# Substitutions in an antibody Fv designed against the toxin RelE

Target, addiction module toxin RelE: MTPRTQEKLRYAVAILETVQPIPTKFVKKLTNTDFYELRVSVDNEVRVILFAADNENINLASSVVLLNGFVKKSTKDYDKEITKAINILRRLL

Starting Fv, with VH and VL each numbered sequentially: VH: QVQLVQSGAEVKKPGSSVKVSCKASGGTFSNYGYSWVRQAPGQGLEYLGWIDAYDGRTKYNEKFKGRVTITADKSTSTAYMELSSLRSEDTAVYYCARNYRYGPVPNFRGEYWGQGTMVTVSS VL: DVVMTQSPLSLPVTLGQPASISCRSSQSSPYIVRNRSKYWFQQRPGQSPRRLIYKVSNRDSGVPDRFSGSGSGTDFTLKISRVEAEDVGVYYCMQELLGLATFGQGTKLEIK

Predicted complex (target, then binder):
């Protein structure tokens, strides 16, 4: 990951930590899943899968878990990455 | 009107087991998580673990790993906590508590508490 | 593991005066953000614990508005604007994370 991408990712994480409601440019619900995505677009479309641990609505959740990150190249990337996210979450629970 | 009614006080010998019940009313039993918390005489609160009444998933405080079992019976709207291999330091009031399941993890939030069950372990 | 450090552990207060109890959690995981799963409980003598504050600053139903919670990051505080006789008891902070709760040691509030 480039230094510019790392900086933008740190900023997006800071928004998750401190801002309510979270601006929709940063976070989107992944339809038909238990997850959200954190969105960072600099050189590449970087995504981080998020889990709202104590409420289905991420804006009401007390805690948010950062799971896996990936570079989105197509919408087909999500199937594999959601499977990874489920496995990561299972190990944490 | 939410109620958590716990079973009565128990006196146990070291090495035995105790099973405390917590009958819940007010709402649909499977919508909630049920947690157990204990308090030794003159001491603070200590968390034991939780159960998701919907699917039976549990999680335990590592301190009690292997000695505590939490279960739920949907048909009687009752949660249970069993503590095995009892020691004198397990003497405490045991509380159940309930919270609504707002997300996929049934987190303890302590919305409602039972009256407590005194368990005395004496040698 | 999360450690909850509560201060003070003993709090003698004159009736009508303010009281403040602080709590600090140890931070352990960079993968968990927006750590607002923080709670305050009151235990009056001879009673079960009662939740006062949920999610840092939200008062439960029936809790008098003289109780308030605040905080950010690892630090959070319970304040009572004017202590009344009925406020005698032990106050516990708590943090919940991924289904595991950790309580502070407790603060015994007494009337001088």
């Amino acid at each position: 990951m480039t230094p510019r991408t790392q900086e933008k990712l740190r900023y997006a994480v800071a928004i998750l930590e401190t801002v309510q409601p979270i601006p929709t440019k940063f976070v989107k619900k992944l339809t038909n899943t238990d997850f959200y995505e954190l969105r960072v677009s600099v050189d590449n479309e970087v995504r981080v899968i998020l889990f709202a641990a104590d409420n289905e609505n991420i804006n009401l959740a007390s805690s948010v878990v950062l799971l896996n990150g990936f570079v989105k190249k197509s919408t087909k990337d999500y199937d594999k990455e959601i499977t990874k996210a489920i496995n990561i979450l299972r190990r944490l629970l | 009107q939410v109620q958590l009614v716990q079973s009565g006080a128990e006196v146990k010998k070291p090495g035995s087991s105790v099973k405390v019940s917590c009958k819940a009313s007010g709402g649909t039993f499977s919508n909630y998580g049920y947690s157990w918390v204990r308090q030794a005489p003159g001491q603070g609160l200590e968390y034991l673990g939780w159960i998701d009444a919907y699917d039976g998933r549990t999680k335990y405080n590592e301190k009690f790993k292997g000695r505590v079992t939490i279960t739920a019976d949907k048909s009687t709207s009752t949660a249970y906590m069993e503590l095995s291999s009892l020691r004198s330091e397990d003497t405490a009031v045991y509380y159940c508590a309930r919270n609504y399941r707002y997300g996929p993890v049934p987190n303890f939030r302590g919305e409602y508490w039972g009256q407590g069950t005194m368990v005395t372990v004496s040698s | 593991d999360v450690v909850m450090t509560q201060s003070p552990l003993s709090l003698p207060v004159t009736l009508g005066q303010p009281a403040s109890i602080s709590c600090r959690s140890s931070q352990s995981s960079p993968y968990i953000v927006r750590n607002r799963s923080k709670y305050w409980f009151q235990q009056r003598p001879g009673q079960s614990p009662r939740r006062l504050i949920y999610k840092v600053s939200n008062r439960d139903s029936g809790v008098p508005d003289r109780f308030s919670g605040s905080g950010s990051g690892t630090d959070f505080t319970l304040k009572i604007s004017r202590v009344e006789a009925e406020d005698v008891g032990v106050y516990y902070c708590m943090q919940e994370l991924l289904g595991l709760a950790t309580f502070g040691q407790g603060t015994k509030l007494e009337i001088k």

All structures and binding outcomes here are computational predictions, and none comes from an assay.

## VH Gly103Leu + VL Asn35Leu

These substitutions fall in CDR-H3 and CDR-L1 of the starting design, which cannot be placed reliably on the target. Predicted binding is steady, so the start remains the working design. VH Leu103 forms a backbone hydrogen bond with target Asn55 and rests against target Glu56, while VL Leu35 grazes target Ser62 and Ser63, all without evident benefit.

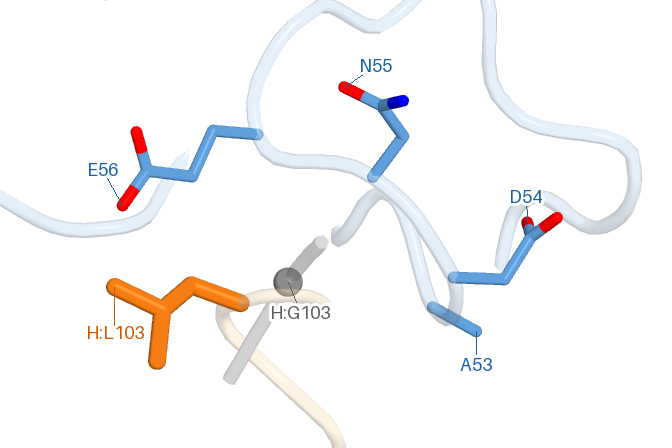
VH Gly103Leu, with the old residue gray, the new side chain orange and target Ala53, Asp54, Asn55 and Glu56 blue. These views use one predicted model apiece and draw its polar contacts as dashes; the text counts only contacts that most of the models share.

## VH Arg109Tyr

VH Arg109, in CDR-H3, has no assignable contacts in the starting design. The tyrosine variant is modelled as an equivalent binder and is not kept. Its placement is also uncertain, leaving the chemistry unresolved.

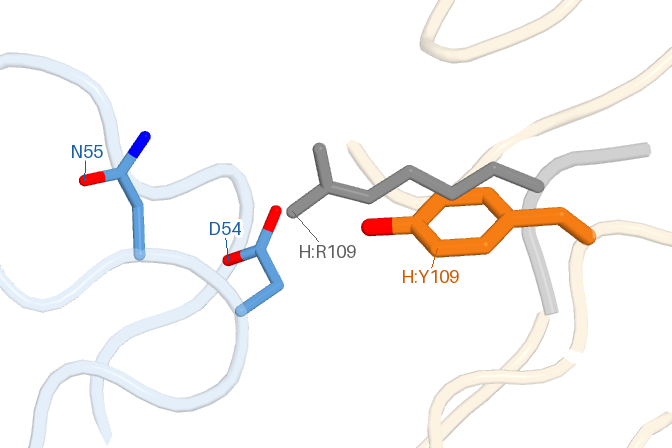
VH Arg109Tyr with target Asp54 and Asn55.

## VL Arg34Gln

This substitution removes a positive charge from CDR-L1, at a position whose partners are undefined. Predicted binding deteriorates versus the working design. Neither model is reliable enough to show why.

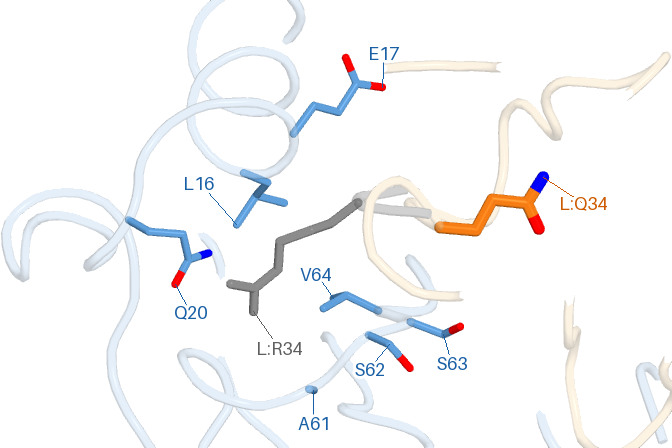
VL Arg34Gln with target Leu16, Glu17, Gln20 and Ala61 to Val64.

## VH Pro104Trp

VH Pro104 lies in CDR-H3, again without defined contacts. With tryptophan, predicted binding is higher, and this variant becomes the working design. The new residue hydrogen-bonds to target Asp34 and lies against target Phe51, Ile86, Leu89, Arg90 and Leu93. Its large ring probably anchors the loop on this mostly hydrophobic patch.

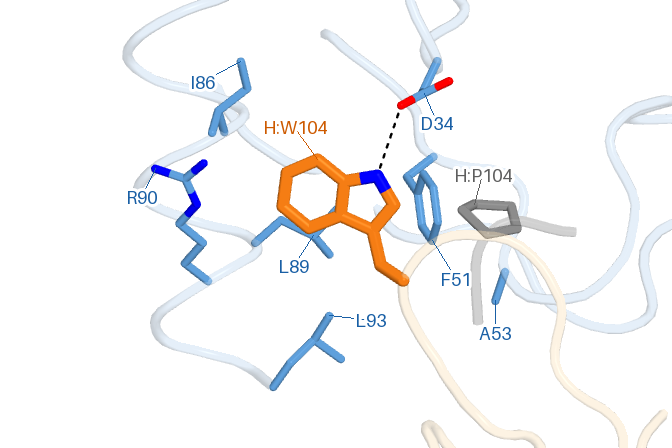
VH Pro104Trp with target Asp34, Phe51, Ile86, Leu89, Arg90 and Leu93.

## VH Arg109Lys + VL Asn35Gly

VH Arg109 now forms a salt bridge with target Asp54 and hydrogen-bonds to its backbone, while VL Asn35 skims target Ser62 and Ser63. The variant is modelled as a compromised binder, with no dependable placement. Lysine may miss arginine's hydrogen-bond geometry, or glycine may loosen CDR-L1, but the effects cannot be separated.

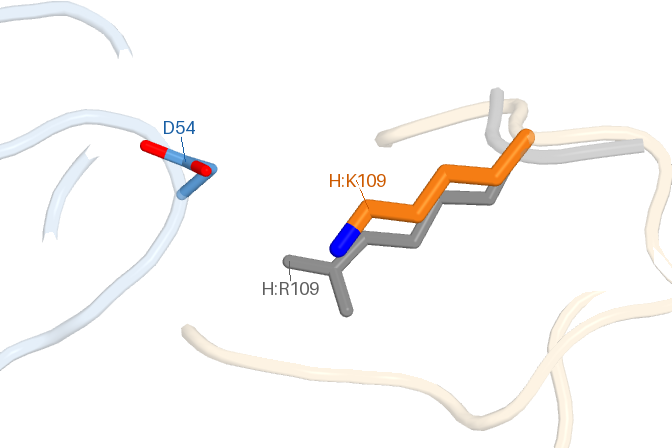
VH Arg109Lys with target Asp54.

## VL Tyr31Met

VL Tyr31, in CDR-L1, pairs backbone to backbone with Leu66 in a target strand. With methionine, predicted binding holds steady, and tyrosine stays. The hydrogen bond persists, as suits a main-chain interaction, and an added contact with target Leu92 brings no clear gain.

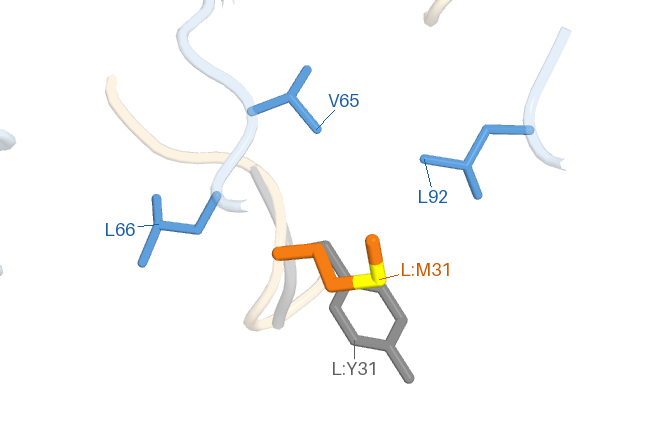
VL Tyr31Met with target Val65, Leu66 and Leu92.

## VH Trp104Pro + VL Arg34Asn

VH Trp104 covers the patch around target Phe51. VL Arg34 lies against target Leu16 and Glu17 and hydrogen-bonds to the backbone of target Ile58, Ala61 and Ser63. For the pair of substitutions, predicted binding is far lower, and no reliable complex emerges. Restoring proline undoes the earlier gain, and asparagine probably lacks arginine's reach, so both may contribute.

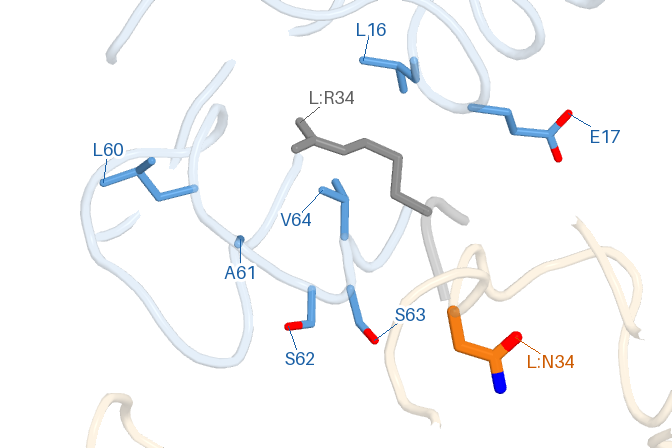
VL Arg34Asn in superposed models, with target Leu16, Glu17 and Leu60 to Val64.

## VH Gly103Leu

VH Gly103 makes no persistent target contact. Leucine, now introduced alone, gives a predicted binder equivalent to the working design and is not kept. It meets target Asp34 and Phe51, VH Tyr102 and Val105 also reach that phenylalanine, and VL Lys55 touches target Ser62. However, VH Trp104 loses its hold on target Asp34 and Ile86, so gains and losses may cancel.

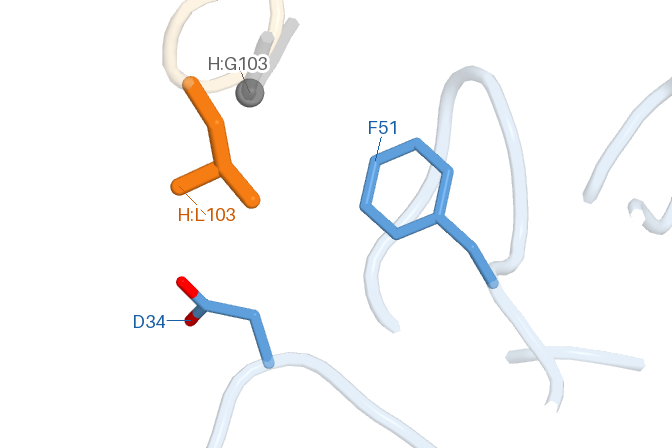
VH Gly103Leu with target Asp34 and Phe51.

## VL Ser37Pro

VL Ser37, in CDR-L1, only brushes target Ser62 and Ser63. With proline, predicted binding deteriorates, and the binding mode becomes uncertain. Proline removes a backbone hydrogen-bond donor and restricts the chain, which may distort the loop.

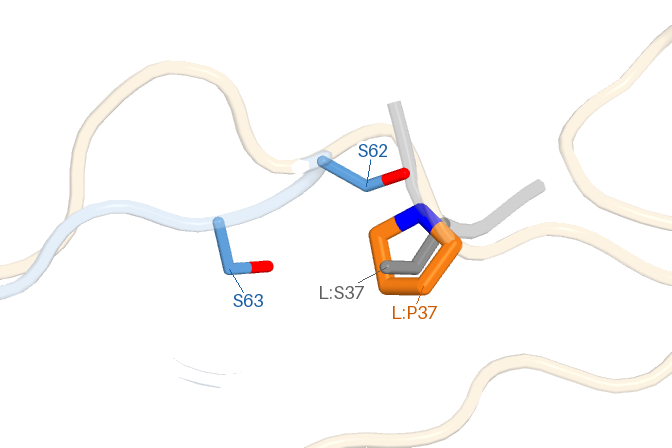
VL Ser37Pro with target Ser62 and Ser63.

## VL Tyr31Trp

A larger aromatic residue replaces VL Tyr31, the backbone partner of target Leu66. Predicted binding is steady, and the working design is unchanged. The backbone bond survives and VL Lys55 gains contact with target Ser62, but the bigger ring finds no additional partner.

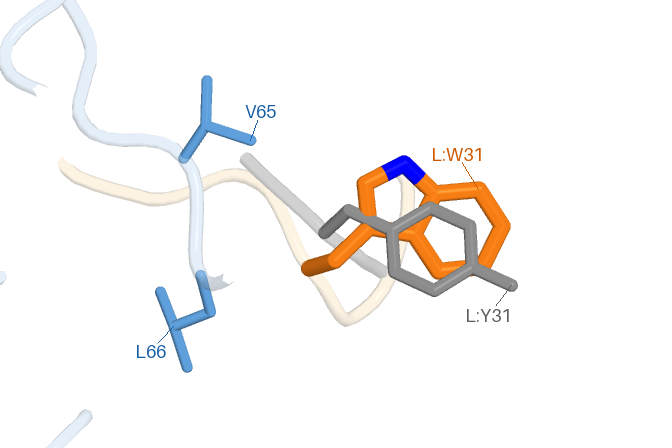
VL Tyr31Trp with target Val65 and Leu66.

## VH Lys59Phe

VH Lys59, in CDR-H2, hydrogen-bonds to the backbone of target Leu92 and leans on target Leu93. The phenylalanine variant is modelled as a severely compromised binder without a settled position. Its ring cannot donate that hydrogen bond, which suggests that hydrophobic contact alone is insufficient at the target's C-terminal end.

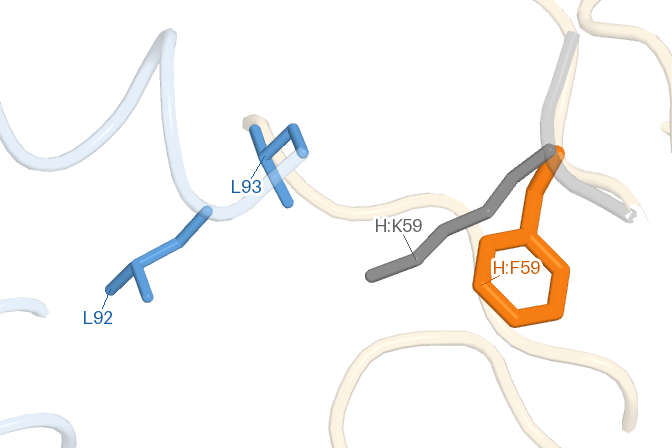
VH Lys59Phe in superposed models, with target Leu92 and Leu93.

## VL Arg34Val

VL Arg34 spans target Leu16 and Glu17 and the backbone of target Ile58 and Ala61. With valine, predicted binding deteriorates sharply, and contacts can no longer be assigned. Together with the glutamine result, this suggests that the site needs arginine's length and charged, hydrogen-bonding tip.

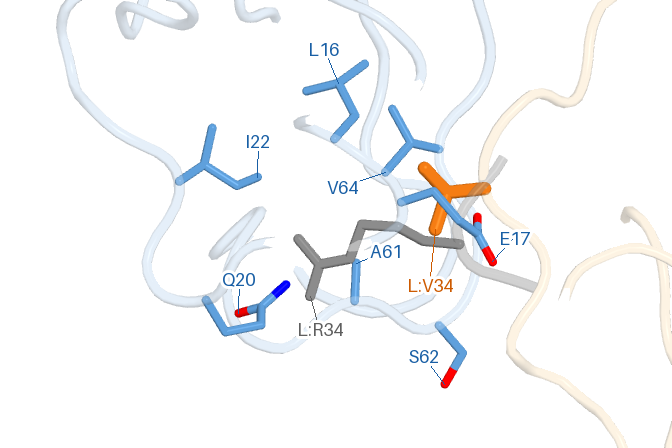
VL Arg34Val with target Leu16, Glu17, Ala61, Ser62 and Val64.

## VH Trp104Leu + VL Arg36Ser

VH Trp104 occupies the hydrophobic patch, while VL Arg36, in CDR-L1, rests on target Ser62 and pairs with its backbone. For this variant, predicted binding is lower, and the complex is poorly defined. Both side chains shrink and could lose contact area, so neither substitution can be singled out.

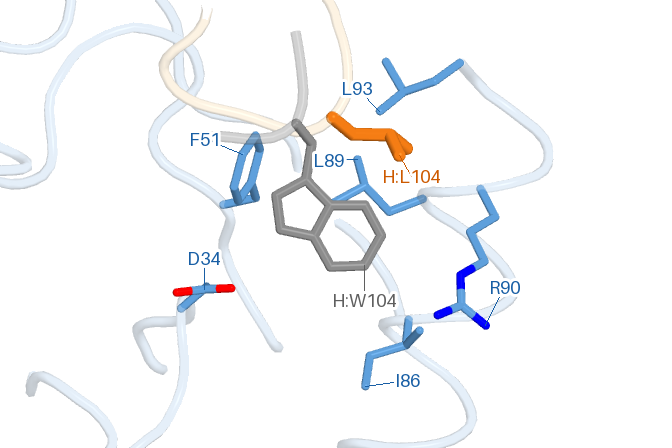
VH Trp104Leu in superposed models, with target Asp34, Phe51, Ile86, Leu89, Arg90 and Leu93.

## VL Ser37Tyr

Tyrosine adds bulk where VL Ser37 lightly meets target Ser62 and Ser63. The variant is modelled as a much poorer binder, with no trustworthy placement. Taken with proline, this suggests that the position needs a small residue that leaves the loop's shape undisturbed.

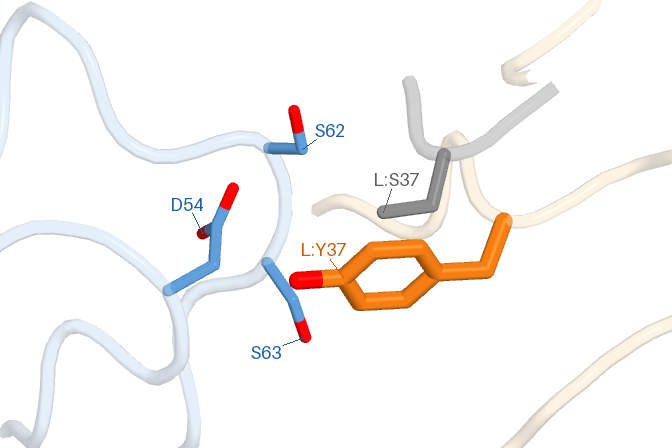
VL Ser37Tyr with target Asp54, Ser62 and Ser63.

## VL Pro30Leu

VL Pro30, in CDR-L1, has no lasting target contact. With leucine, predicted binding improves, and the substitution joins VH Pro104Trp in the working design. VL Leu30 and VH Lys59 both now pack against target Leu92, VL Arg34 reaches target Val64, and VL Lys55 meets target Ser62. The VH Arg109 salt bridge to target Asp54 and the VL Arg34 backbone bond to target Ser63 are lost. Added hydrophobic contact, perhaps helped by a freer backbone, appears to outweigh these losses.

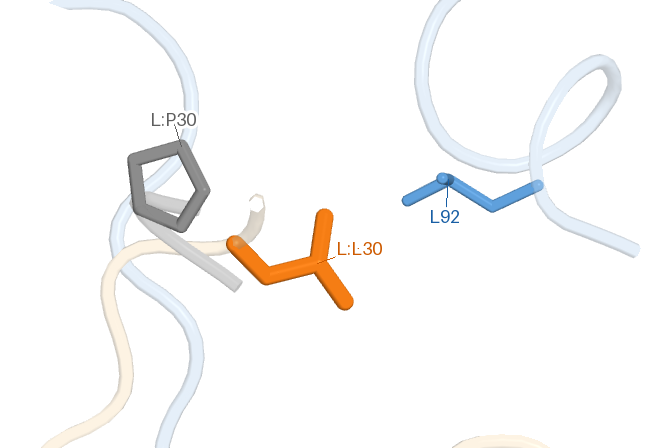
VL Pro30Leu in superposed models, with target Leu92.

## VL Tyr31Thr

VL Tyr31 now lies against target Leu66 as well as pairing with its backbone. With threonine, predicted binding is far lower, and the Fv has no clear placement. Since methionine and tryptophan are tolerated in the preceding working design, a short, polar, beta-branched side chain may fit this stretch of loop poorly.

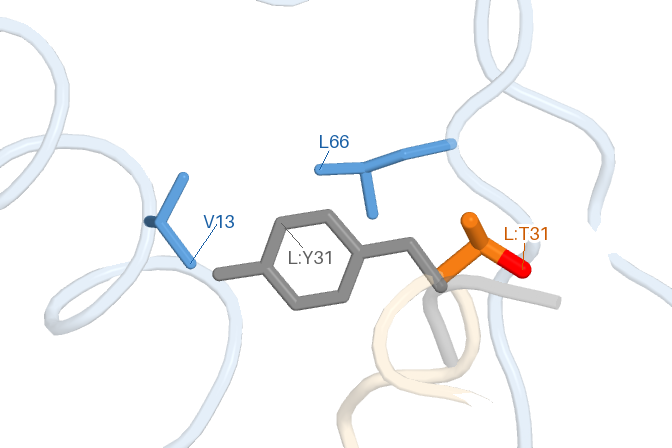
VL Tyr31Thr with target Val13 and Leu66.

## VH Trp104Ile + VL Tyr31Met

VH Trp104 hydrogen-bonds to target Asp34 and contacts target Leu89, Arg90 and Leu93, while VL Tyr31 engages target Leu66. The variant is modelled as an improved binder and becomes the working design. VH Ile104 sits against target Asp34 and Phe51, and VL Met31 keeps the backbone bond.

Elsewhere, VH Tyr102 and VL Arg34 gain hydrogen bonds to target Glu56 and Glu17, respectively, and VL Leu98 reaches target Leu93. Packing is lost between VH Lys59 and target Leu92 and between VL Val33 and target Glu17, as is a salt bridge from VL Lys55 to target Asp54. The gain may reflect this wider resettling. Methionine alone is neutral before VL Pro30Leu, but neither substitution is isolated in the present background.

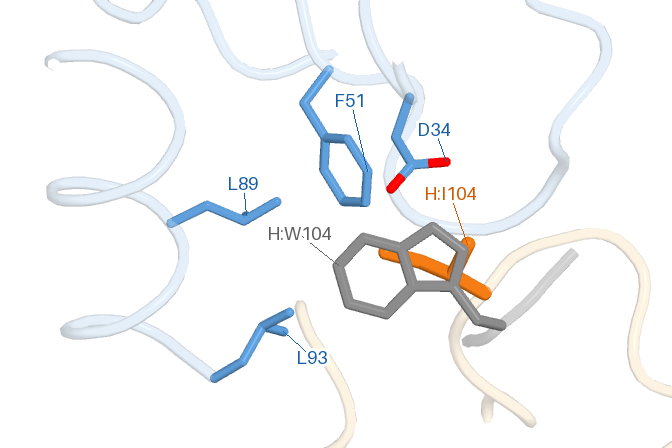
VH Trp104Ile in superposed models, with target Asp34, Phe51, Leu89 and Leu93.

## VH Pro104Ile + VL Pro30Leu + VL Tyr31Met

The best design overall carries these net substitutions. It is predicted to bind far better than the start, with moderate confidence in its interface.

Final sequence: VH: QVQLVQSGAEVKKPGSSVKVSCKASGGTFSNYGYSWVRQAPGQGLEYLGWIDAYDGRTKYNEKFKGRVTITADKSTSTAYMELSSLRSEDTAVYYCARNYRYGIVPNFRGEYWGQGTMVTVSS VL: DVVMTQSPLSLPVTLGQPASISCRSSQSSLMIVRNRSKYWFQQRPGQSPRRLIYKVSNRDSGVPDRFSGSGSGTDFTLKISRVEAEDVGVYYCMQELLGLATFGQGTKLEIK

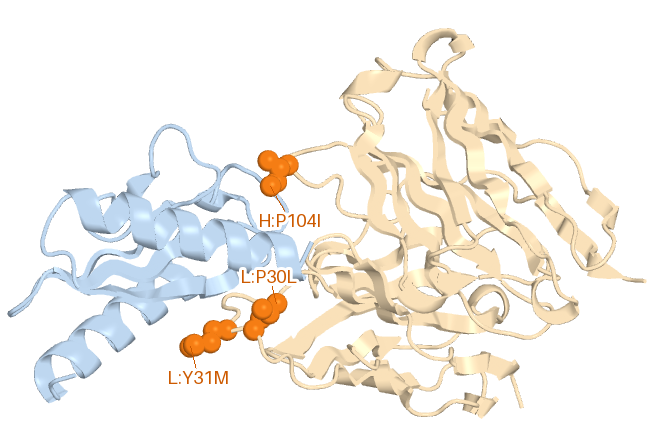
The final complex, with the target pale blue, the binder pale orange and the side chains that differ from the start as orange spheres.

## What the predictions favor against RelE

The predictions favor hydrophobic side chains around target Phe51, Leu92 and Leu93, supplied by VH Ile104 and Val105 and VL Leu30 and Leu98. At VH 104, tryptophan or isoleucine is preferred to proline, though isoleucine is seen only alongside VL Met31.

They also favor extensive hydrogen bonding to the target's backbone. CDR-L1 pairs with target Leu66, Val64 and Ser62 through VL Met31, Val33, Asn35 and Arg36. Long, basic donors suit the other exposed backbone sites: VL Arg34 at target Leu16, Ile58 and Ala61, VH Lys59 at target Leu92, and VH Arg109 at target Asp54, where the final model also shows a salt bridge.

For predicted binding, VL 37 is best left as a small serine and VL 31 as a long or aromatic residue. The changes to avoid are shortening and neutralizing VL Arg34, replacing VH Lys59 with phenylalanine, placing threonine at VL 31, and putting proline or tyrosine at VL 37.